Scientist: The binder covers a surface made of strands, acidic loops and a short helical stretch on a copper chaperone from Bacteroidota, or possibly one domain of it.

The target is: MIEVFKTDVIDRRQADRLIDQIHTIQSAYSATFDLEDCDKILRIKSTNGIVDACVIIRILRDFGFNAEVLADDDHVISQPFF

The starting design, a 64-residue minibinder, is: MSDEEIFYIIKKNERLRIIYNIIYTRLKQGQKSGLGKFYYRIATEVGIDPPEFRRFVERRLKQQ

Structure prediction before any mutation:
Amino acid sequence: MIEVFKTDVIDRRQADRLIDQIHTIQSAYSATFDLEDCDKILRIKSTNGIVDACVIIRILRDFGFNAEVLADDDHVISQPFF
Amino acid sequence: MSDEEIFYIIKKNERLRIIYNIIYTRLKQGQKSGLGKFYYRIATEVGIDPPEFRRFVERRLKQQ
């Protein structure tokens, strides 16, 4: 499963620290950042289940950063829209 | 994967064309925020990483 977050993380060193912390807290999660995206995207993949967004939001908050789940448009994209 | 190959895959698939056009139109209008899920969806179907796809679209916007 994959979850995508908008964040306010700018610095690559802090992004790398967050990736390490996320993996430490949940070894099944694989985290990547796209800091060139205007939303400073954090993507979480889980190899064995769901992604718990609350855990991710709390981890970032503890480091002084914000994260929010990007809106789920799967219904719009997966179904005829417009 | 080359830009030509990416675009060919998108052109041959109606669903990918629709998603691509949403992204392109929003970027053209200056609405860059909130696209990360769209990038993920189309990149996965094309077979590239989402940042690769975002960069592809940005290159096409510059090539007017």

Colleague: Every structure and outcome we discuss is computed, and nothing is measured. Each trial edits the running best and is compared with it.

Scientist: What does S33Y do?

Colleague: It is predicted to impair binding. The binder's loop residue Ser33 hydrogen-bonds to the target's Asp39, and with tyrosine there is no reliable model of the complex. The large ring may not fit where a small hydroxyl group does.

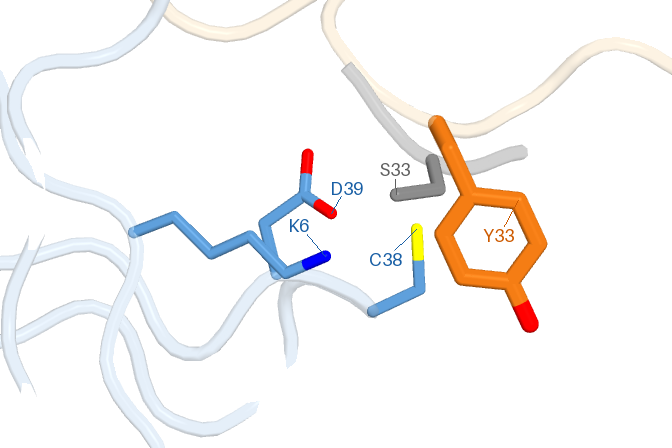
S33Y near the target's Lys6, Cys38 and Asp39, with the old side chain gray, the new one orange and target residues blue. These views use one predicted model apiece and draw its polar contacts as dashes; the text follows the consensus of the predictions, so the two can differ.

Scientist: How about K32W, Y40V and R54N together?

Colleague: Predicted affinity falls, and the binder's placement becomes uncertain. Its loop residue Lys32 only grazes the target's Cys38, but Tyr40 in helix 3 rests against the target's Ile2 and Arg43, and Arg54 in helix 4 forms salt bridges with the target's Asp34, Glu36 and Asp37. Losing the ring or the charge could explain it.

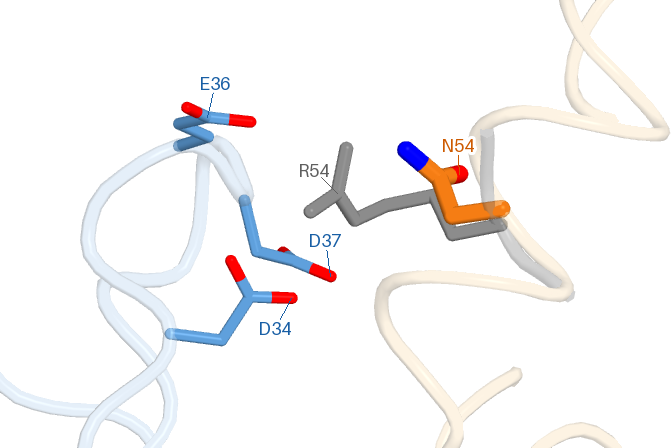
R54N laid onto the earlier pose, with the target's Asp34, Glu36 and Asp37.

Scientist: And R26K, F38E and R55A?

Colleague: They are predicted to be tolerated, scoring about level, and are not kept. Lys26 in binder helix 2 gains a salt bridge to the target's Asp73, while Ala55 in helix 4 gives up one to the target's Glu36. In helix 3, Phe38 lies against the target's Asp73 and Ile77; glutamate instead hydrogen-bonds to the Asp73 backbone but brings like charges together. Gains and losses may cancel.

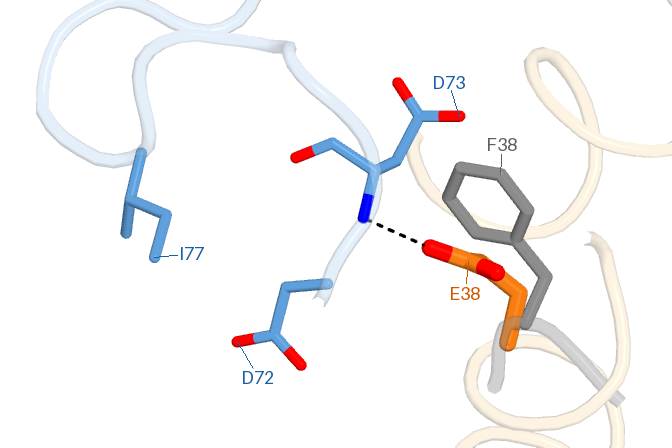
F38E beside the target's Asp72, Asp73 and Ile77.

Scientist: What comes of Y39H, P50D and R54E?

Colleague: That variant is a poorer predicted binder, with no dependable pose. The binder's Tyr39 in helix 3 brushes the target's Asp37, and Pro50 in helix 4 sits against the target's Arg43. Repulsion between the new Glu54 and the target's acidic patch is plausible, though this trial cannot separate the edits.

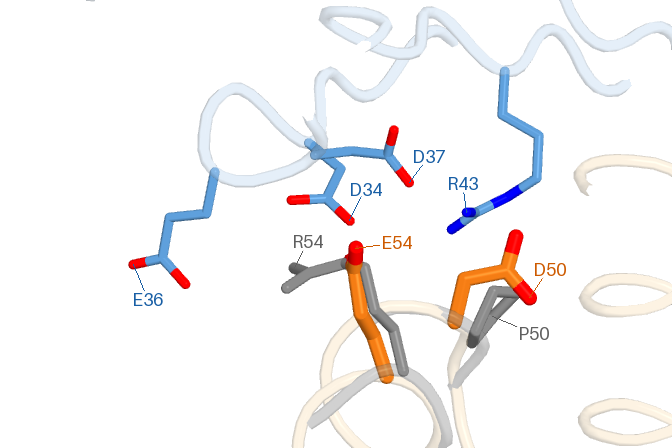
R54E and P50D laid onto the earlier pose, with the target's Asp34, Glu36, Asp37 and Arg43.

Scientist: What about K37H, R41K and P51A?

Colleague: Predicted affinity rises sharply, and this becomes the running best. In binder helix 3, Lys37 pairs with the target's Glu3 and touches its Val4. Histidine drops that salt bridge but nestles against the target's Val4, Leu70 and Asp72, hydrogen-bonding to the Leu70 backbone. Nearby, Arg41 meets the target's Asp74 and Ile77, whereas lysine pairs with its Asp72. Ala51 in helix 4 keeps proline's contact with the target's Asp34.

The binder's Gly36 also gains a backbone hydrogen bond to the target's Arg43, while Arg54 loses its bridge to the target's Asp37. Helix 3 may be better seated, but no edit can claim the credit alone.

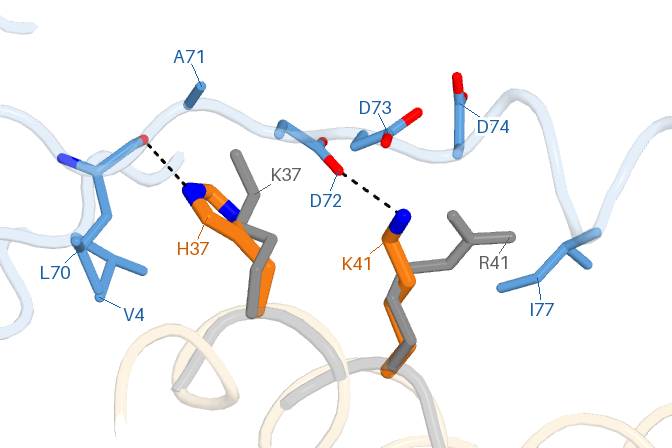
K37H and R41K with the target's Val4, Leu70, Asp72, Asp74 and neighboring residues.

Scientist: How does K32P fare?

Colleague: It is predicted to be advantageous and joins the running best. Where the binder's lysine skims the target's Cys38, proline makes firm contact. Its rigid ring may also steady the loop that meets the target's Asp39.

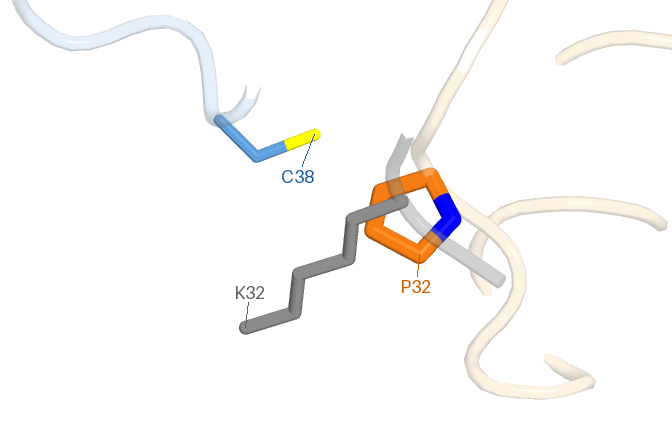
K32P beside the target's Cys38.

Scientist: What happens with I19G, S33D and F38H?

Colleague: They are predicted to be very damaging, leaving no credible pose. The binder's Ile19 in helix 2 lightly touches the target's Ile77, and Phe38 now covers the target's Val76 and Ile77. Glycine and histidine offer less hydrophobic surface, and Asp33 would put a negative charge by the target's Asp39. Any of these could contribute.

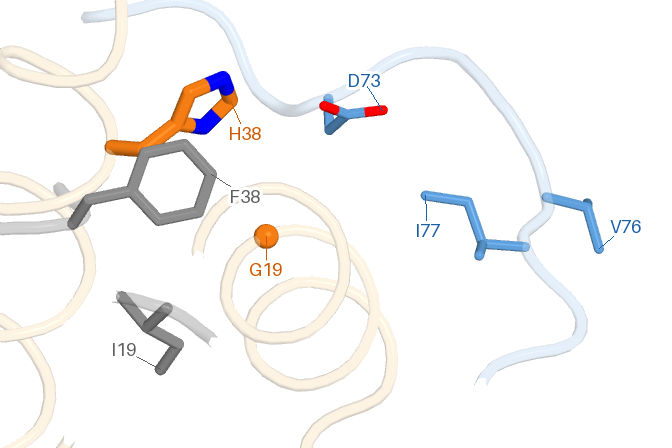
F38H and I19G with the target's Asp73, Val76 and Ile77.

Scientist: Does Y40F change anything?

Colleague: It is predicted to be tolerated, with no clear difference, so tyrosine stays. The binder's Tyr40 now lies against the target's Ile2 and Lys45, and phenylalanine retains only Ile2. The hydroxyl appears dispensable.

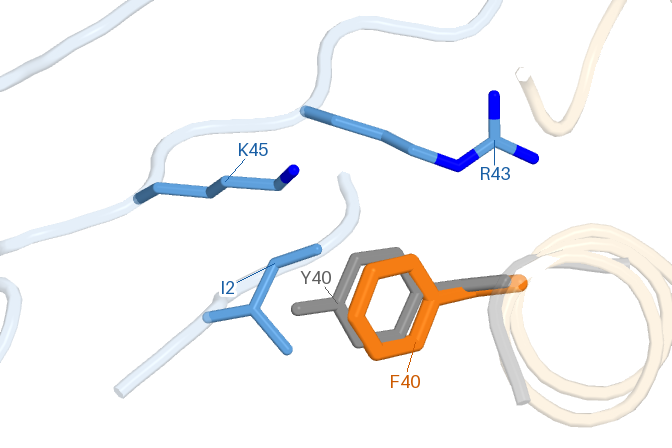
Y40F with the target's Ile2, Arg43 and Lys45.

Scientist: And Y40V on its own?

Colleague: It scores far below the running best. Valine still reaches the target's Ile2, but the binder shifts and its Gly36 loses the hydrogen bond to the target's Arg43. Phenylalanine also lacks the Lys45 contact, so the missing aromatic ring is the likelier cause.

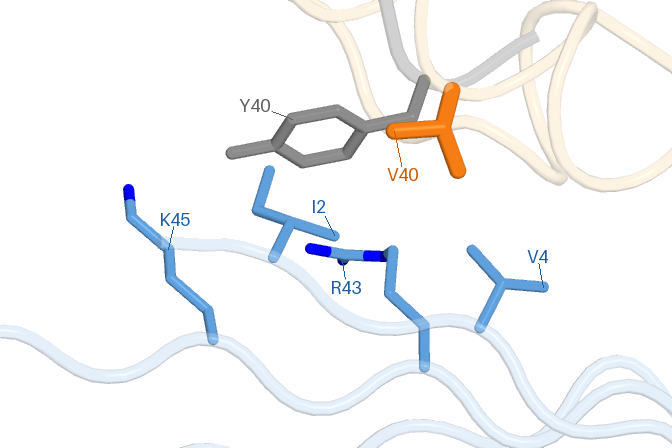
Y40V with the target's Ile2, Val4, Arg43 and Lys45.

Scientist: What does P50E do?

Colleague: Predicted affinity falls steeply. Glutamate keeps proline's contact with the target's Arg43 and adds a salt bridge, but the pose moves. The binder's Lys11 and Asn21 now reach the target's tail, from Gln79 to Phe81, while its Ala51 leaves the target's Asp34 and its Arg54 loses the bridge to the target's Glu36. Proline may help position helix 4 in a way the new charge pair cannot replace.

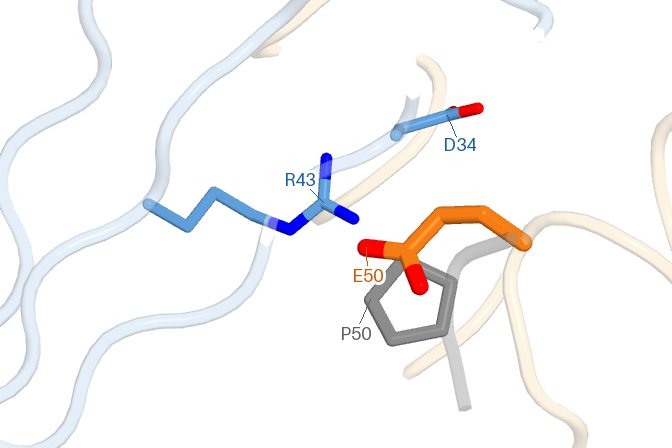
P50E with the target's Asp34 and Arg43.

Scientist: How about R26E?

Colleague: It is predicted to impair binding severely, and no trustworthy pose emerges. The binder's Arg26 only brushes the target's Val76, so direct contacts explain little. Glutamate may be repelled by this generally acidic surface, which would fit lysine being tolerated there alongside other edits.

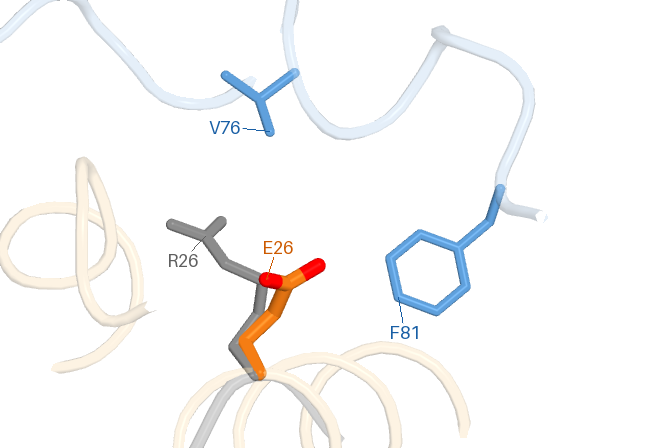
R26E laid onto the earlier pose, with the target's Val76 and Phe81.

Scientist: What of K41L, P50N and R54I?

Colleague: This is a much poorer predicted binder, and its position is unresolved. The binder's Lys41 now bridges to the target's Asp72 and Asp74, and Arg54 to the target's Asp34 and Glu36. Hydrophobic replacements cannot pair with those acids, and the proline against the target's Arg43 goes too, so the loss may have several sources.

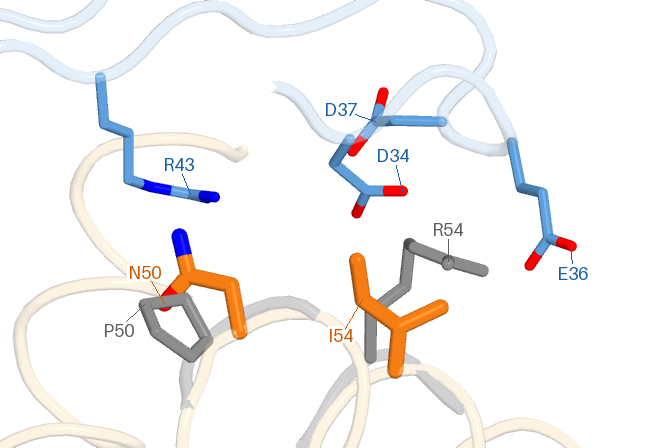
R54I and P50N laid onto the earlier pose, with the target's Asp34, Glu36, Asp37 and Arg43.

Scientist: And I18M, F53I and V57M?

Colleague: They are predicted to improve binding, and all three enter the running best. Met18 in binder helix 2 just reaches the target's Ile77, where isoleucine has no lasting contact. Positions 53 and 57 in helix 4 make no consistent target contact before or after, though the binder's Arg55 regains its salt bridge to the target's Glu36. The contacts explain little; altered packing within the binder may contribute.

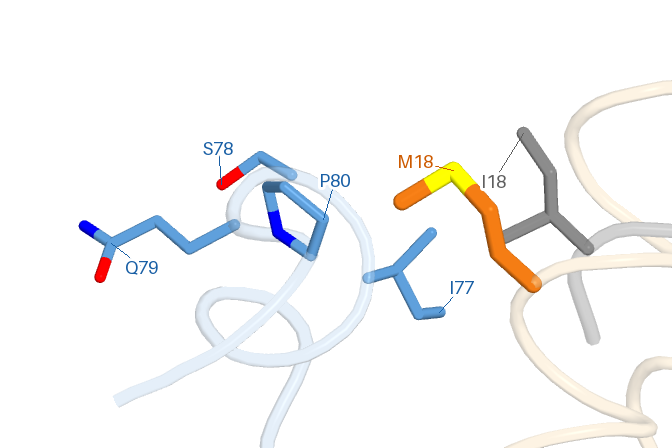
I18M near the target's Ile77, Ser78, Gln79 and Pro80.

Scientist: What follows from G34F, L35I and G36F?

Colleague: Predicted affinity falls a long way, and the complex cannot be modelled reliably. Where the binder's loop enters helix 3, Gly34 and Gly36 make backbone hydrogen bonds to the target's Asp39 and Arg43 respectively, and Leu35 grazes that Asp39. Bulky rings probably block this close approach, although no edit is isolated.

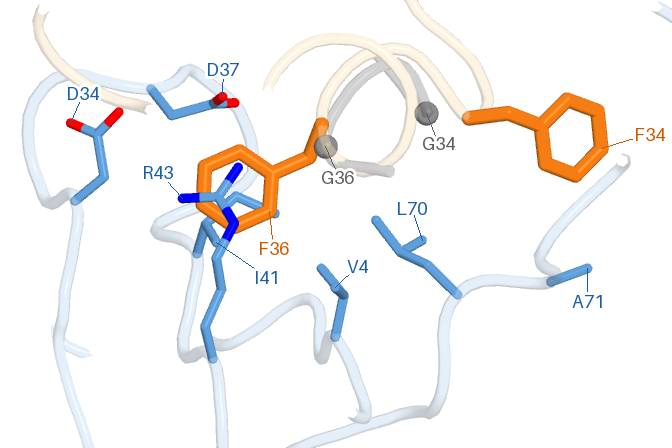
G34F and G36F laid onto the earlier pose, with target residues including Val4, Asp37, Ile41 and Arg43.

Scientist: How do R15I, Y39F and P50K fare?

Colleague: They score far below the running best, without a convincing pose. The binder's Arg15 in helix 2 has no regular target partner, and Tyr39 only skims the target's Asp37 and Arg43. Lys50 would face that positive Arg43, but glutamate also fares badly here, so losing proline may matter more than charge.

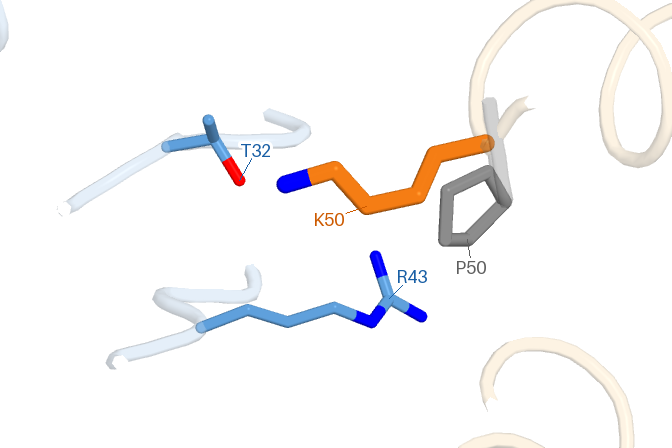
P50K laid onto the earlier pose, with the target's Thr32 and Arg43.

Scientist: What about I22M?

Colleague: It is predicted to be damaging. Either side chain at this position in binder helix 2 only grazes the target's Val76, yet the binder's Gly36 loses its hydrogen bond to the target's Arg43. The effect seems indirect, and the local contact doesn't explain it.

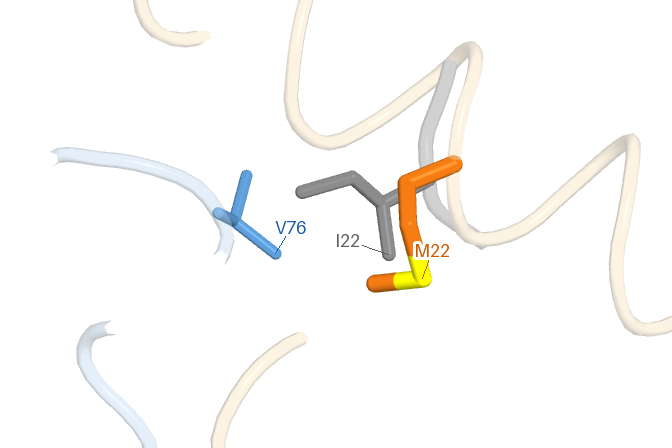
I22M beside the target's Val76.

Scientist: And R54E alone?

Colleague: It is predicted to impair binding greatly, with no secure placement. The binder's Arg54 lies across the target's Asp34, Glu36 and Asp37, forming salt bridges with Asp34 and Glu36. Reversing its charge probably turns attraction into repulsion, and the neutral replacements, tried in combinations, also score lower.

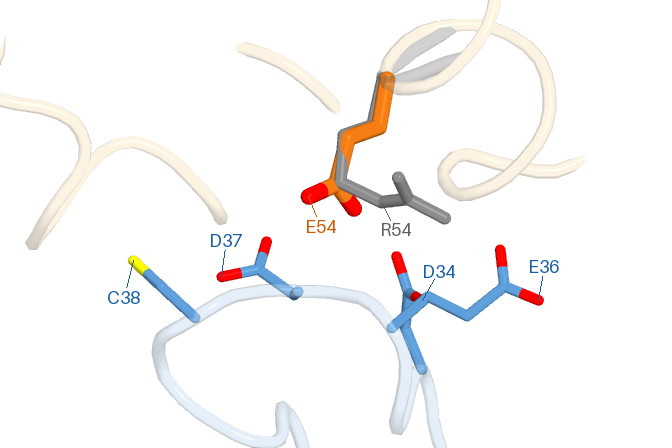
R54E laid onto the earlier pose, with the target's Asp34, Glu36, Asp37 and Cys38.

Scientist: What do R15V, I19V and P50E give?

Colleague: A far poorer predicted binder, whose pose is undetermined. The binder's Arg15 and Ile19 now have no persistent target contact, whereas Pro50 meets the target's Arg43. P50E alone already scores much lower, so it may suffice to explain this.

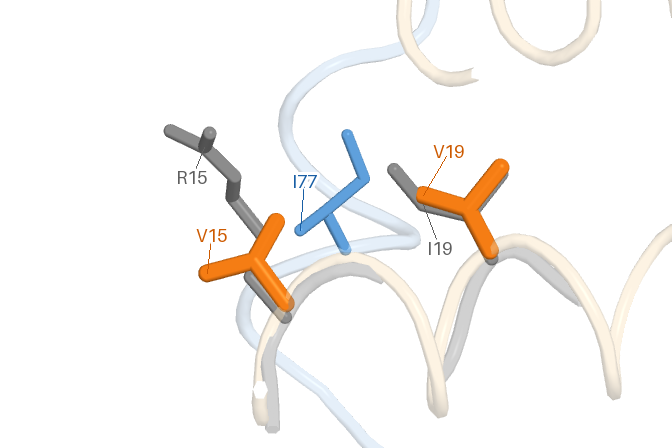
R15V and I19V laid onto the earlier pose, with the target's Ile77.

Scientist: What happens with M18I, H37K and K41R?

Colleague: Predicted affinity falls with this return to the starting residues. The binder's Ile18 no longer reaches the target's Ile77. Lys37 regains the target's Glu3 and still touches its Val4 and Leu70, but loses histidine's backbone hydrogen bond and Asp72 contact. Arg41 bridges to the target's Asp74 without Asp72.

Elsewhere, the binder's Asp49 gains a salt bridge to the target's Arg43, but Gly36 loses its bond there, and Arg54 fits less closely against the target's Asp34. This supports the replaced residues as a group.

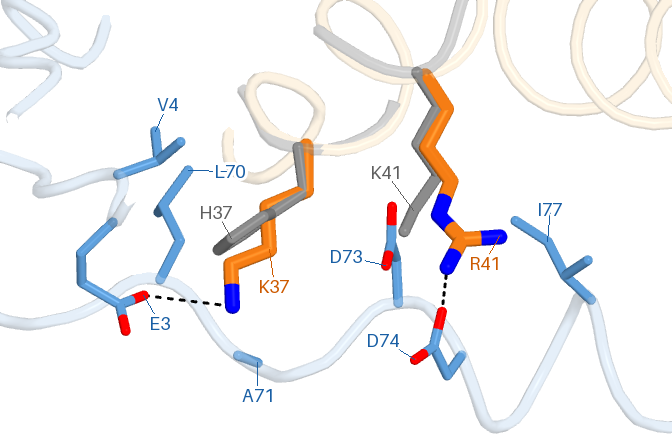
H37K and K41R with target residues including Glu3, Val4, Leu70 and Asp74.

Scientist: Which design is best overall, and what does this target want?

Colleague: The best carries I18M, K32P, K37H, R41K, P51A, F53I and V57M. It scores far above the start, with a confidently predicted interface.

Its sequence is: MSDEEIFYIIKKNERLRMIYNIIYTRLKQGQPSGLGHFYYKIATEVGIDPAEIRRFMERRLKQQ

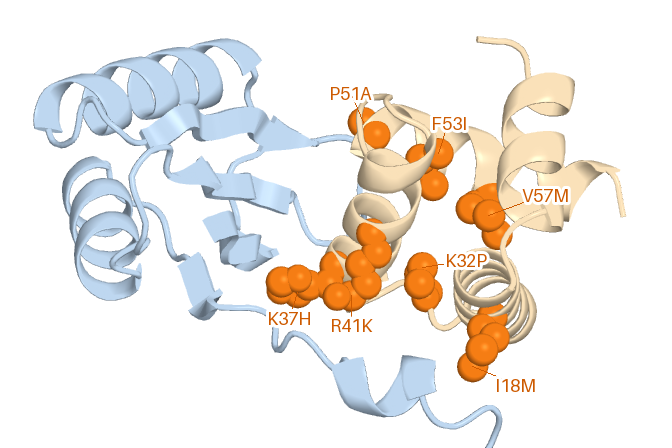
The final complex, with the target pale blue, the binder pale orange and side chains that differ from the start as orange spheres.

Colleague: The predictions favor positive side chains facing the target's acidic patches: the binder's Arg54 at Asp34 and Glu36, and its Lys41 at Asp72 and Asp74. They favor a compact binder segment, with Pro32 against the target's Cys38, Ser33 and Gly34 bonding to its Asp39, and Gly36 bonding to its Arg43. The binder also does best with an aromatic ring at 40 over the target's Ile2 and proline at 50 against its Arg43. Histidine at 37 appears to suit the target's Val4 and Leu70, though it is only tried alongside other edits.

The predictions argue against negative charge at binder positions 26 and 54, a small side chain at 40, methionine at 22, bulk at 33 and probably at 34 and 36, and trading Pro50 for a salt bridge.